Lecture notes: a minibinder against a UspA domain protein

The target is a UspA domain-containing protein from Halobacteria, and the sequence may be one domain of it: MSNLLDTVLLPVASEDDARSSARALAEQDYGTVTVVHIIEKADGAPDKASVEQREQAAEEMFEAARAELGDIETDVVYGADVAEAIFDAATDRDASAIVVTPRGGNRFIRLITGDVALRLVTETEHPVVVLPDRTDETADTETDE
The starting binder is a minibinder of 71 residues: GKKPPIIFIFFNKKLEENEKITIEFNGYEAVITKDKVTYYPDEDYAIFVVNPSYKDGEKAIKKAFELIEKQ

Folding the sequences together gives this model.
């Protein structure tokens, strides 16, 4: 019997997404986690300043995740197709699951229900786990049901 | 009271009529059968499992996405 969260791949798209995703994962018992950021390389606009800016943004995402999870692995993956890049990263790492979370409050579905989300849940051999968003327990509207 | 949060698991496996798979995470177990499965833990999480490969998989995916959006 294998534990679903033994080897987690955690894709992140922004610093806020990284923080909330990491916080949600921190609530679970997981083995190892690799936080990945996909840089889409359509057009190939490869000037040095643009590459440095994107890599710095990725490092900020990883720092936000590390603040919540502690010891993590990180990877920046370049690809023309975000879903395929996620699948390839999961395969390369022999991930037990791809973990995703909502971000920005209750508008989770827009990120998940695009073409990327549908492909994630129908075309990969890896389980996809959607964790609830835990970005701010004290600021939630608990009494506002 | 608050409703427990829902963890959604999409597990893309083709299963035979009476086949089942047990998966484990965080001390919980979810049982996946040919149809969709729901496991509801006592205190921390409701678990909603979707197998996209069964015959009504697209409907199950849409329902899961609706629930995720409302959460």

Structures and outcomes here are all computed, so read every effect on binding as a prediction from models, not a measurement.

The site on the target is mostly greasy. Its strand V128 to L131 runs along the binder's first strand, with V121 and T122 on one side and the N-terminal stretch M1 to L5 on the other. Prolines P102, P127 and P132 sit around the rim, and Q28 and D29 add polar character.

In the starting design, strand 1 of the binder (I7 to F11) lies on that target strand: F8 and F10 pair through their backbones with V130 and V128, and F10 also packs on V121 and V130. On strand 2, I23, E24 and F25 meet the target's N-terminal stretch. I61, F65 and I68 on the binder's helix cover V121, A117 and V130. Each variant below changes the best design so far, and is compared with it.

The first variant is I23F plus E69R. I23, on strand 2, packs on the target's L4, while E69, near the end of the helix, only grazes I109. Now, when it comes to I23F plus E69R, predicted binding to the target stays about where it was, so the start remains the best design so far. F23 still packs on L4 and R69 now packs on T113. Swapping one greasy side chain for another at 23 probably keeps the same kind of contact.

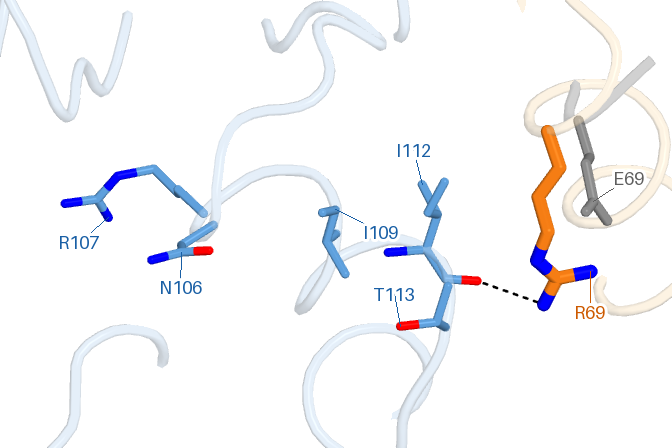
Close-up of E69R, with the old side chain in gray, the new one in orange and target residues including I109 and T113 in blue. Here and below, any dashes link polar atoms that lie close in one sampled model; only those that persist from model to model count as bonds in the text.

Next comes G1T plus F10Y. G1 has no steady contact with the target, while F10 sits mid-strand against V121 and V130. Adding G1T plus F10Y to the binder should make binding much weaker, and the pair is dropped. Y10 keeps F10's modelled contacts, including the backbone pairing with V128, though F8 no longer packs on V130. The contacts explain little of so large a drop; one possible reason is that tyrosine brings a polar hydroxyl into greasy surroundings.

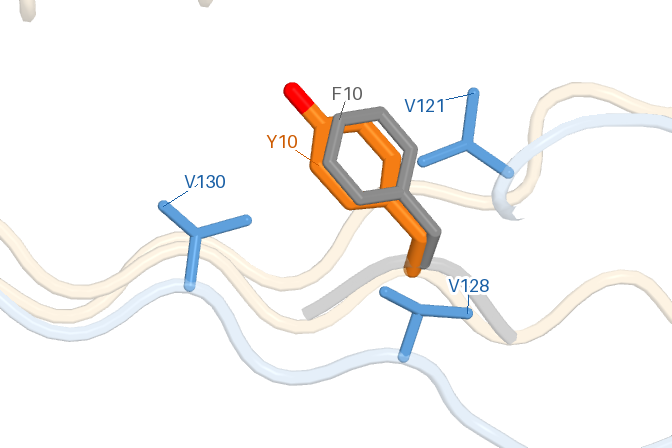
Close-up of F10Y beside the target's V121, V128 and V130.

The third variant joins F10H, E24M, E29R and Y45I. F10 has the contacts just described; E24, on strand 2, packs on M1 and pairs with L4 through the backbone; Y45, in a loop, hydrogen-bonds to Q28 and packs on P132; E29 has no steady contact. My guess is that F10H plus E24M plus E29R plus Y45I weakens binding badly, so the start stays in place. The model can't place this complex with confidence, so there are no new contacts to read. Histidine is more polar than phenylalanine and may suit the greasy spot at 10 poorly, but four mutations share the result.

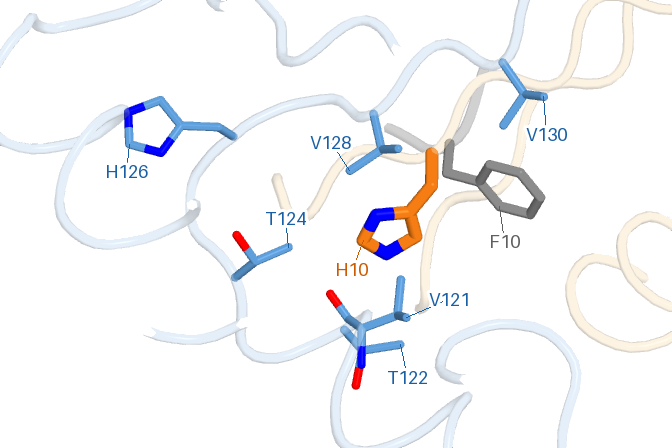
Close-up of F10H, with target residues including V121, V128 and V130.

Now take K2E plus E69W. K2, in the N-terminal loop, has no steady contact, and E69 again only grazes I109. Following K2E plus E69W, the complex with the target is predicted to be about equally stable, and the best design so far is unchanged. W69 packs on I109, Y45 gains a hydrogen bond to R134, and I61 and I68 reach L118 and P102. A large aromatic side chain can cover more greasy surface, but here the extra contact brings no clear predicted gain.

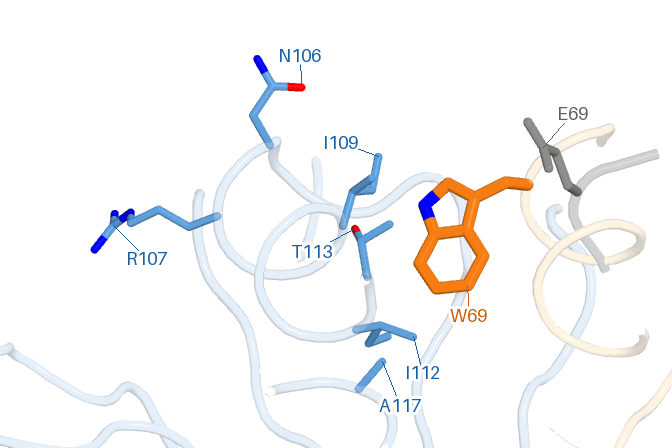
Close-up of E69W near the target's I109, I112 and T113.

The next variant carries I6L, I7L, N12F and I68E. On strand 1, I6 comes near V130 and P132 and I7 packs on L131. N12, in the loop after it, hydrogen-bonds to the backbone of T122, and I68, on the helix, packs on V130. Computationally, the binder carrying I6L plus I7L plus N12F plus I68E binds far less favorably than the running best, and is set aside. Again no pose can be trusted, so the new contacts are unknown. A negative charge at 68 is a likely problem beside a valine, though the other three mutations can't be cleared.

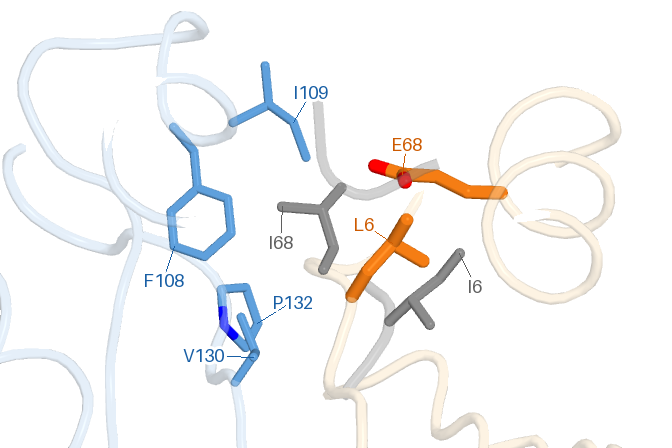
Close-up of I68E and I6L laid onto the earlier design's pose, with the target's F108, I109, V130 and P132.

K2H plus E24S returns to strand 2. K2 still has no steady contact, while E24 packs on M1 and pairs with L4 through the backbone. Now, when it comes to K2H plus E24S, predicted binding stays about where it was, and the start is kept. S24 merely comes near N3 and L4, and both of E24's listed contacts are gone. Serine is smaller, which fits the lost packing, but the contacts don't say why binding holds level.

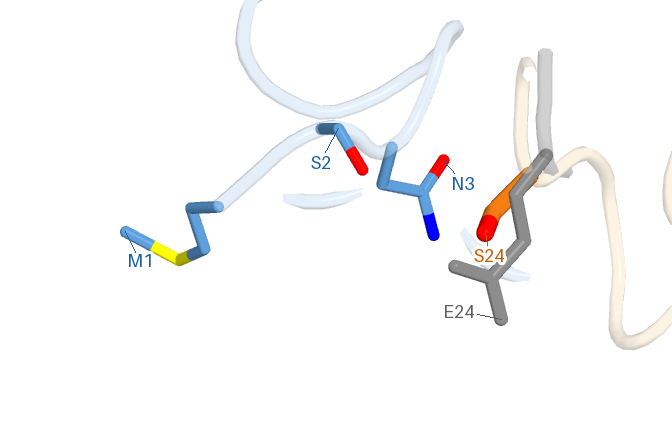
Close-up of E24S by the target's M1, S2 and N3.

The same position changes again in E24D plus I61V. E24 has the contacts just given, and I61, on the helix, packs on V121. Adding E24D plus I61V to the binder should make binding tighter, and this variant becomes the best design so far. D24 keeps the backbone pairing with L4 and packs on N3, while V61 still packs on V121. N26 gains a hydrogen bond to N3, and I68 reaches P102. Aspartate keeps the negative charge on a shorter side chain, which may suit this spot, but the two mutations share the credit.

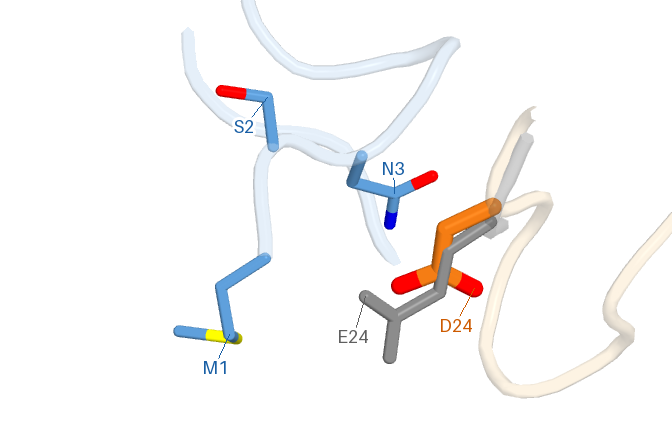
Close-up of E24D by the target's M1, S2 and N3.

On this new base comes K2F plus I7F. K2 now comes near E145, and I7 packs on L131 and P132. My guess is that K2F plus I7F weakens binding, so the best design so far stays. F7 keeps both contacts and adds Q28, and I23 now packs on L4. But N26, in the loop after strand 2, loses its hydrogen bonds to N3 and to the backbone of D29, along with its packing on D29. The bulkier side chain at 7 may disturb its surroundings, though K2F is there too.

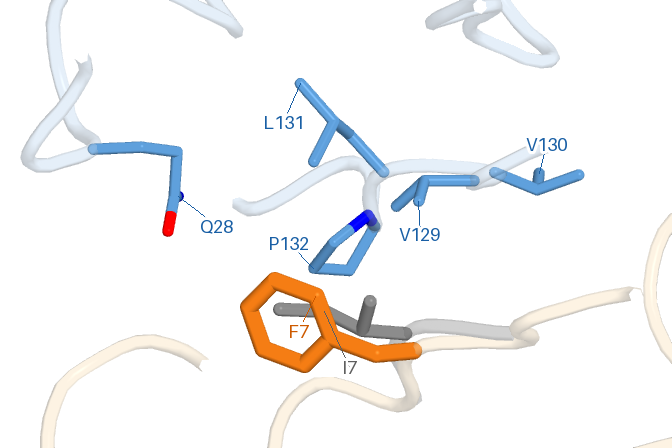
Close-up of I7F, with the target's Q28, L131 and P132 among the residues drawn.

F8Y plus F25R touches two aromatic residues. F8, on strand 1, pairs with V130 through the backbone; F25, on strand 2, packs on L4, L5 and V129. Following F8Y plus F25R, the complex with the target is predicted to be less stable, and neither mutation is kept. Y8 keeps its pairing and packs on V130. R25 makes a hydrogen bond to Q28 but loses all of F25's greasy packing, and D24 and N26 lose hydrogen bonds nearby. A charged side chain is a poor substitute on a greasy patch, which probably counts against F25R.

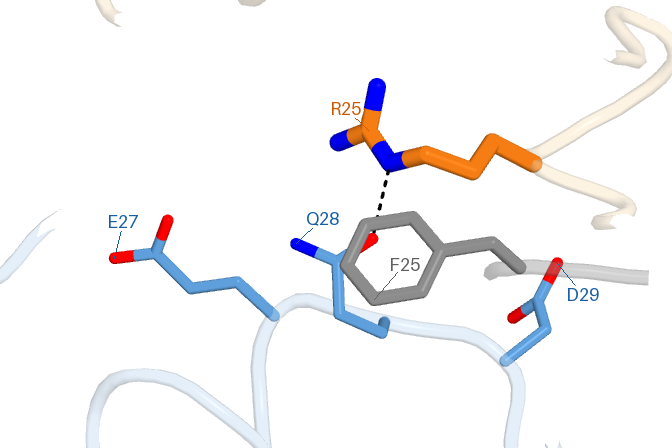
Close-up of F25R, with the old binder laid onto the new pose and the target's E27, Q28 and D29 drawn.

F10L plus Q71E comes back to the middle of strand 1. F10 still packs on V121 and V130 and pairs with V128, and Q71, at the C-terminus, has no steady contact. Computationally, the binder carrying F10L plus Q71E binds far less favorably than the running best, which stays as it is. L10 keeps the backbone pairing but packs on V128 instead of V121 and V130. F25 loses V129, and N26 loses its contacts with D29. Leucine is greasy but has no aromatic ring, so it may fill this space less well.

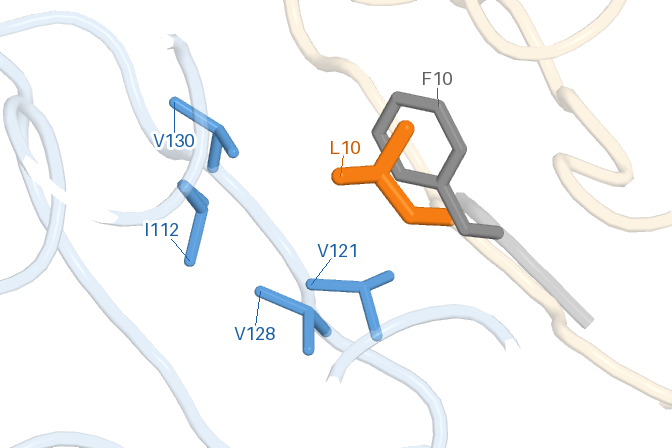
Close-up of F10L beside the target's I112, V121, V128 and V130.

The next variant works away from the interface: K2P, E29I, K36S and Y54S. K2 comes near E145, and the other three residues have no steady contact with the target. Now, when it comes to K2P plus E29I plus K36S plus Y54S, predicted binding to the target gets better, and all four are carried forward. None of the new side chains gains a steady contact; the one listed change is F25 packing on Q28. The contacts don't explain the gain, and nothing here separates the four.

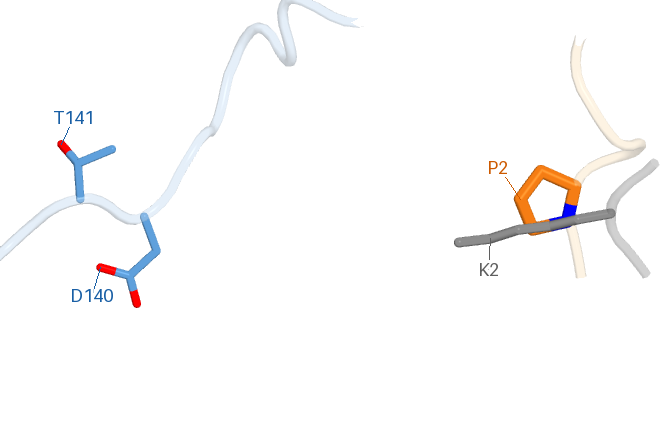
Close-up of K2P, with the target's D140 and T141.

F11I plus I23Y follows. F11, at the end of strand 1, packs on P127, and I23 now only comes near L4. Adding F11I plus I23Y to the binder should make binding no different, or nearly so, and the best design so far stands. I11 still packs on P127 and Y23 packs on L4, while F25 loses Q28 and N26 loses its backbone hydrogen bond to N3. Isoleucine is greasy too, which likely helps it hold the proline contact.

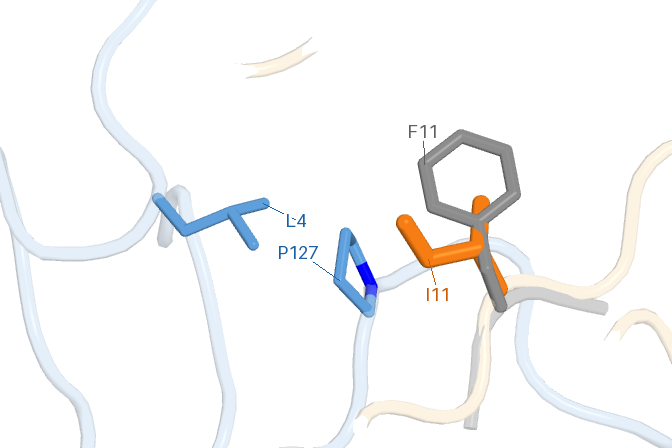
Close-up of F11I near the target's L4 and P127.

K3P plus P41E involves two residues, K3 in the N-terminal loop and P41 on strand 4, that have no steady contact with the target. My guess is that K3P plus P41E leaves binding about unchanged, and the best design so far is kept. No contact changes, which agrees with that.

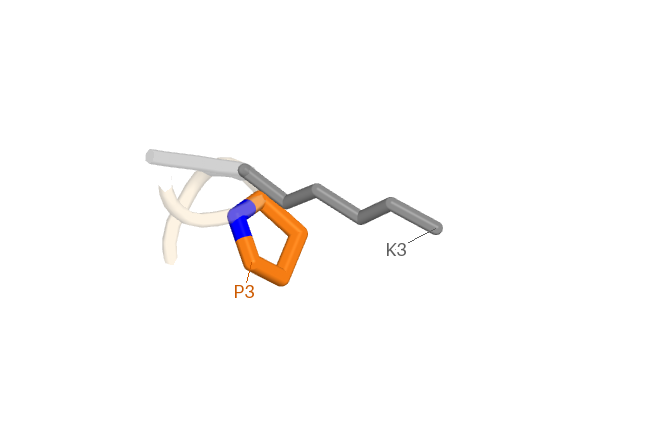
Close-up of K3P, where no target residue is close enough to be drawn.

I6S plus V31T puts polar side chains on two strands. I6, on strand 1, only comes near V130 and P132, and V31, on strand 3, has no steady contact. Following I6S plus V31T, the complex with the target is predicted to be more stable, and this becomes the best design so far. S6 sits as loosely against the target as I6 did, and F8 and F25 even lose their packing on V130 and Q28. The contacts don't account for the gain; they only suggest that position 6 has little need of a greasy side chain.

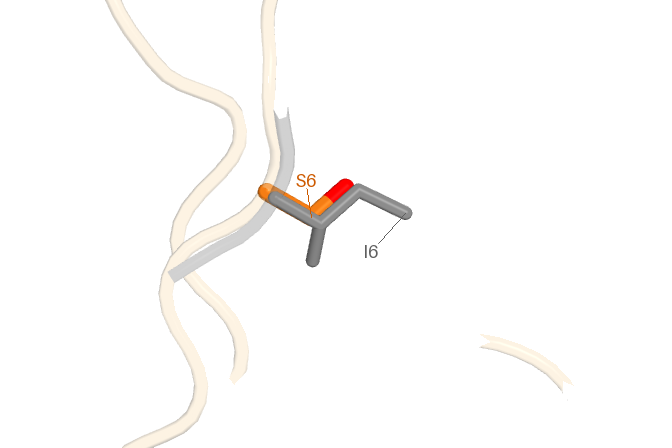
Close-up of I6S, where no target residue is close enough to be drawn.

Four interface residues change in I7L plus F10I plus D24N plus F65W. I7 packs on L131, F10 on V121 and V130, D24 on M1 and N3, and F65, on the helix, on A117 and V121. Computationally, the binder carrying I7L plus F10I plus D24N plus F65W binds less favorably than the running best, so none is kept. I10 loses V130, W65 moves to T113, and contacts at I9, F25 and P52 disappear, while L7 and N24 keep theirs. The loss of an aromatic ring at 10 may matter, but the four can't be separated.

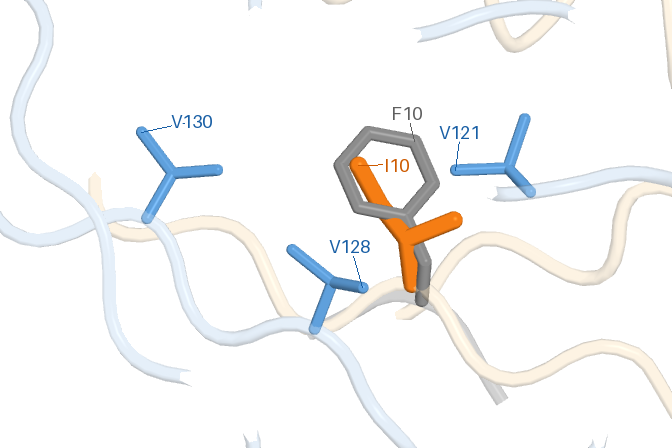
Close-up of F10I beside the target's V121, V128 and V130.

I23Y returns, now with E43D. I23 comes near M1 and L4, and E43, in a loop, has no steady contact. Now, when it comes to I23Y plus E43D, predicted binding to the target gets worse, and the best design so far stays. Y23 packs on S2 and L4, yet D24 loses N3 and N26 loses both its hydrogen bonds to N3. The larger tyrosine may gain its own contact at its neighbors' expense.

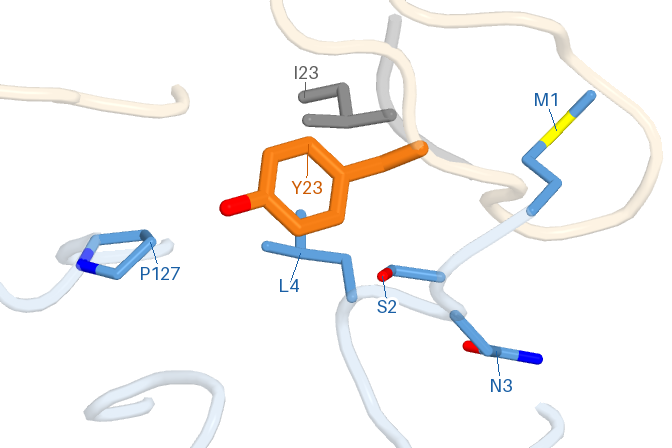
Close-up of I23Y, with target residues including S2, N3 and L4.

K3P also returns, now with S53K. Neither K3 nor S53, both in loops, has a steady contact. Adding K3P plus S53K to the binder should make binding weaker, and the pair is dropped. K53 only comes near T122, and N12 gains a hydrogen bond to the backbone of T124. The contacts don't explain the loss.

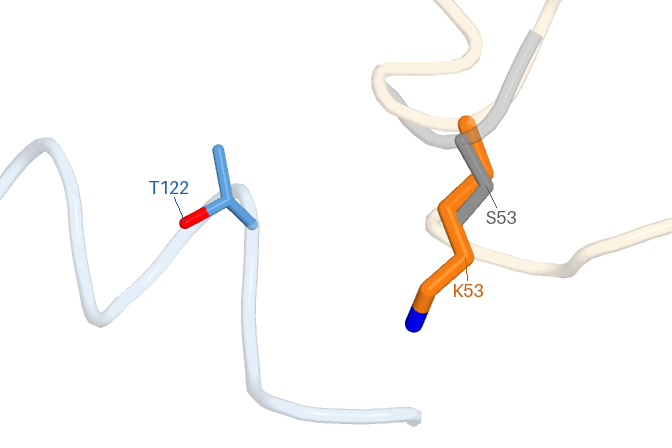
Close-up of S53K near the target's T122.

E16K plus I23Y pairs the tyrosine with a loop residue, E16, that has no steady contact; I23 again comes near M1 and L4. My guess is that E16K plus I23Y weakens binding, so the best design so far holds. Y23 packs on L4 and D24 gains a backbone pairing with S2, but N26 loses its backbone hydrogen bond to N3. Tyrosine's size may again be the trouble, though E16K also reverses a charge.

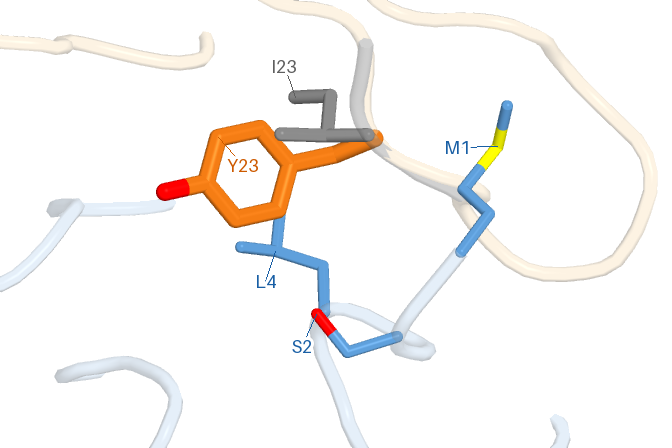
Close-up of I23Y by the target's M1, S2 and L4.

I23Y plus P52V keeps the same strand 2 change and adds one in a loop, where P52 packs on V121 and T122. Following I23Y plus P52V, the complex with the target is predicted to be less stable, and neither mutation is kept. V52 holds both of P52's contacts, and Y23 packs on S2 and L4, but D24 loses N3 and N26 loses its hydrogen bonds to N3. That fits crowding by the larger side chain at 23.

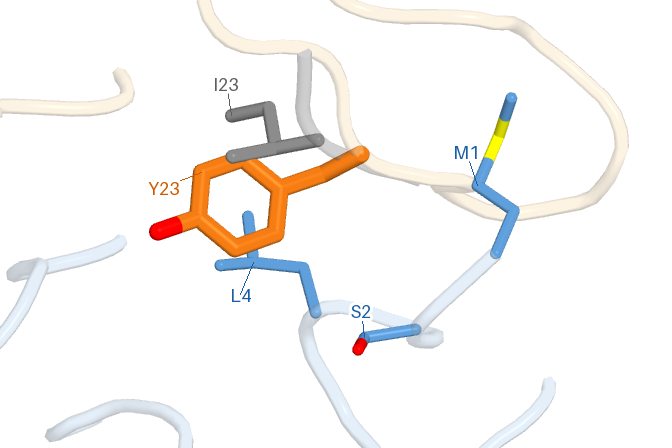
Close-up of I23Y by the target's M1, S2 and L4.

The best design overall is therefore the one carrying E24D, I61V, K2P, E29I, K36S, Y54S, I6S and V31T, and it is predicted to bind far better than the start: GPKPPSIFIFFNKKLEENEKITIDFNGYIATITKDSVTYYPDEDYAIFVVNPSSKDGEKAVKKAFELIEKQ

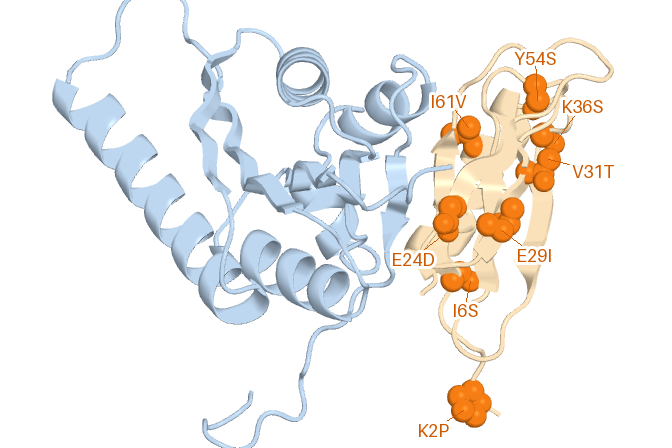
The whole final complex, with the target in pale blue, the binder in pale orange and the side chains that differ from the start as orange spheres.

What does this target want from a binder? The predictions favor a greasy first strand on V128 to L131, with phenylalanine at 10 against V121 and V130. Tyrosine, histidine, leucine and isoleucine there all come with losses, though always alongside other mutations. Phenylalanine at 25 suits L4, L5 and V129, and arginine there appears in a losing pair. At 7, isoleucine is the safer choice, since leucine and phenylalanine appear only in losing variants.

Near the target's N-terminus, a short acidic side chain at 24 and N26 beside N3 and D29 go with the best predictions. Keep 23 modest in size: tyrosine is level once and worse three times, and N26 loses its backbone hydrogen bond to N3 each time. On the helix, greasy side chains at 61, 65 and 68 cover A117, L118, V121, P102 and V130, and valine serves well at 61. Avoid a charge at 68, with the caution that it was tried only in company. Away from the main contacts, polar side chains at 6, 31, 36 and 54 are compatible with better predicted binding, though no single one has earned the credit.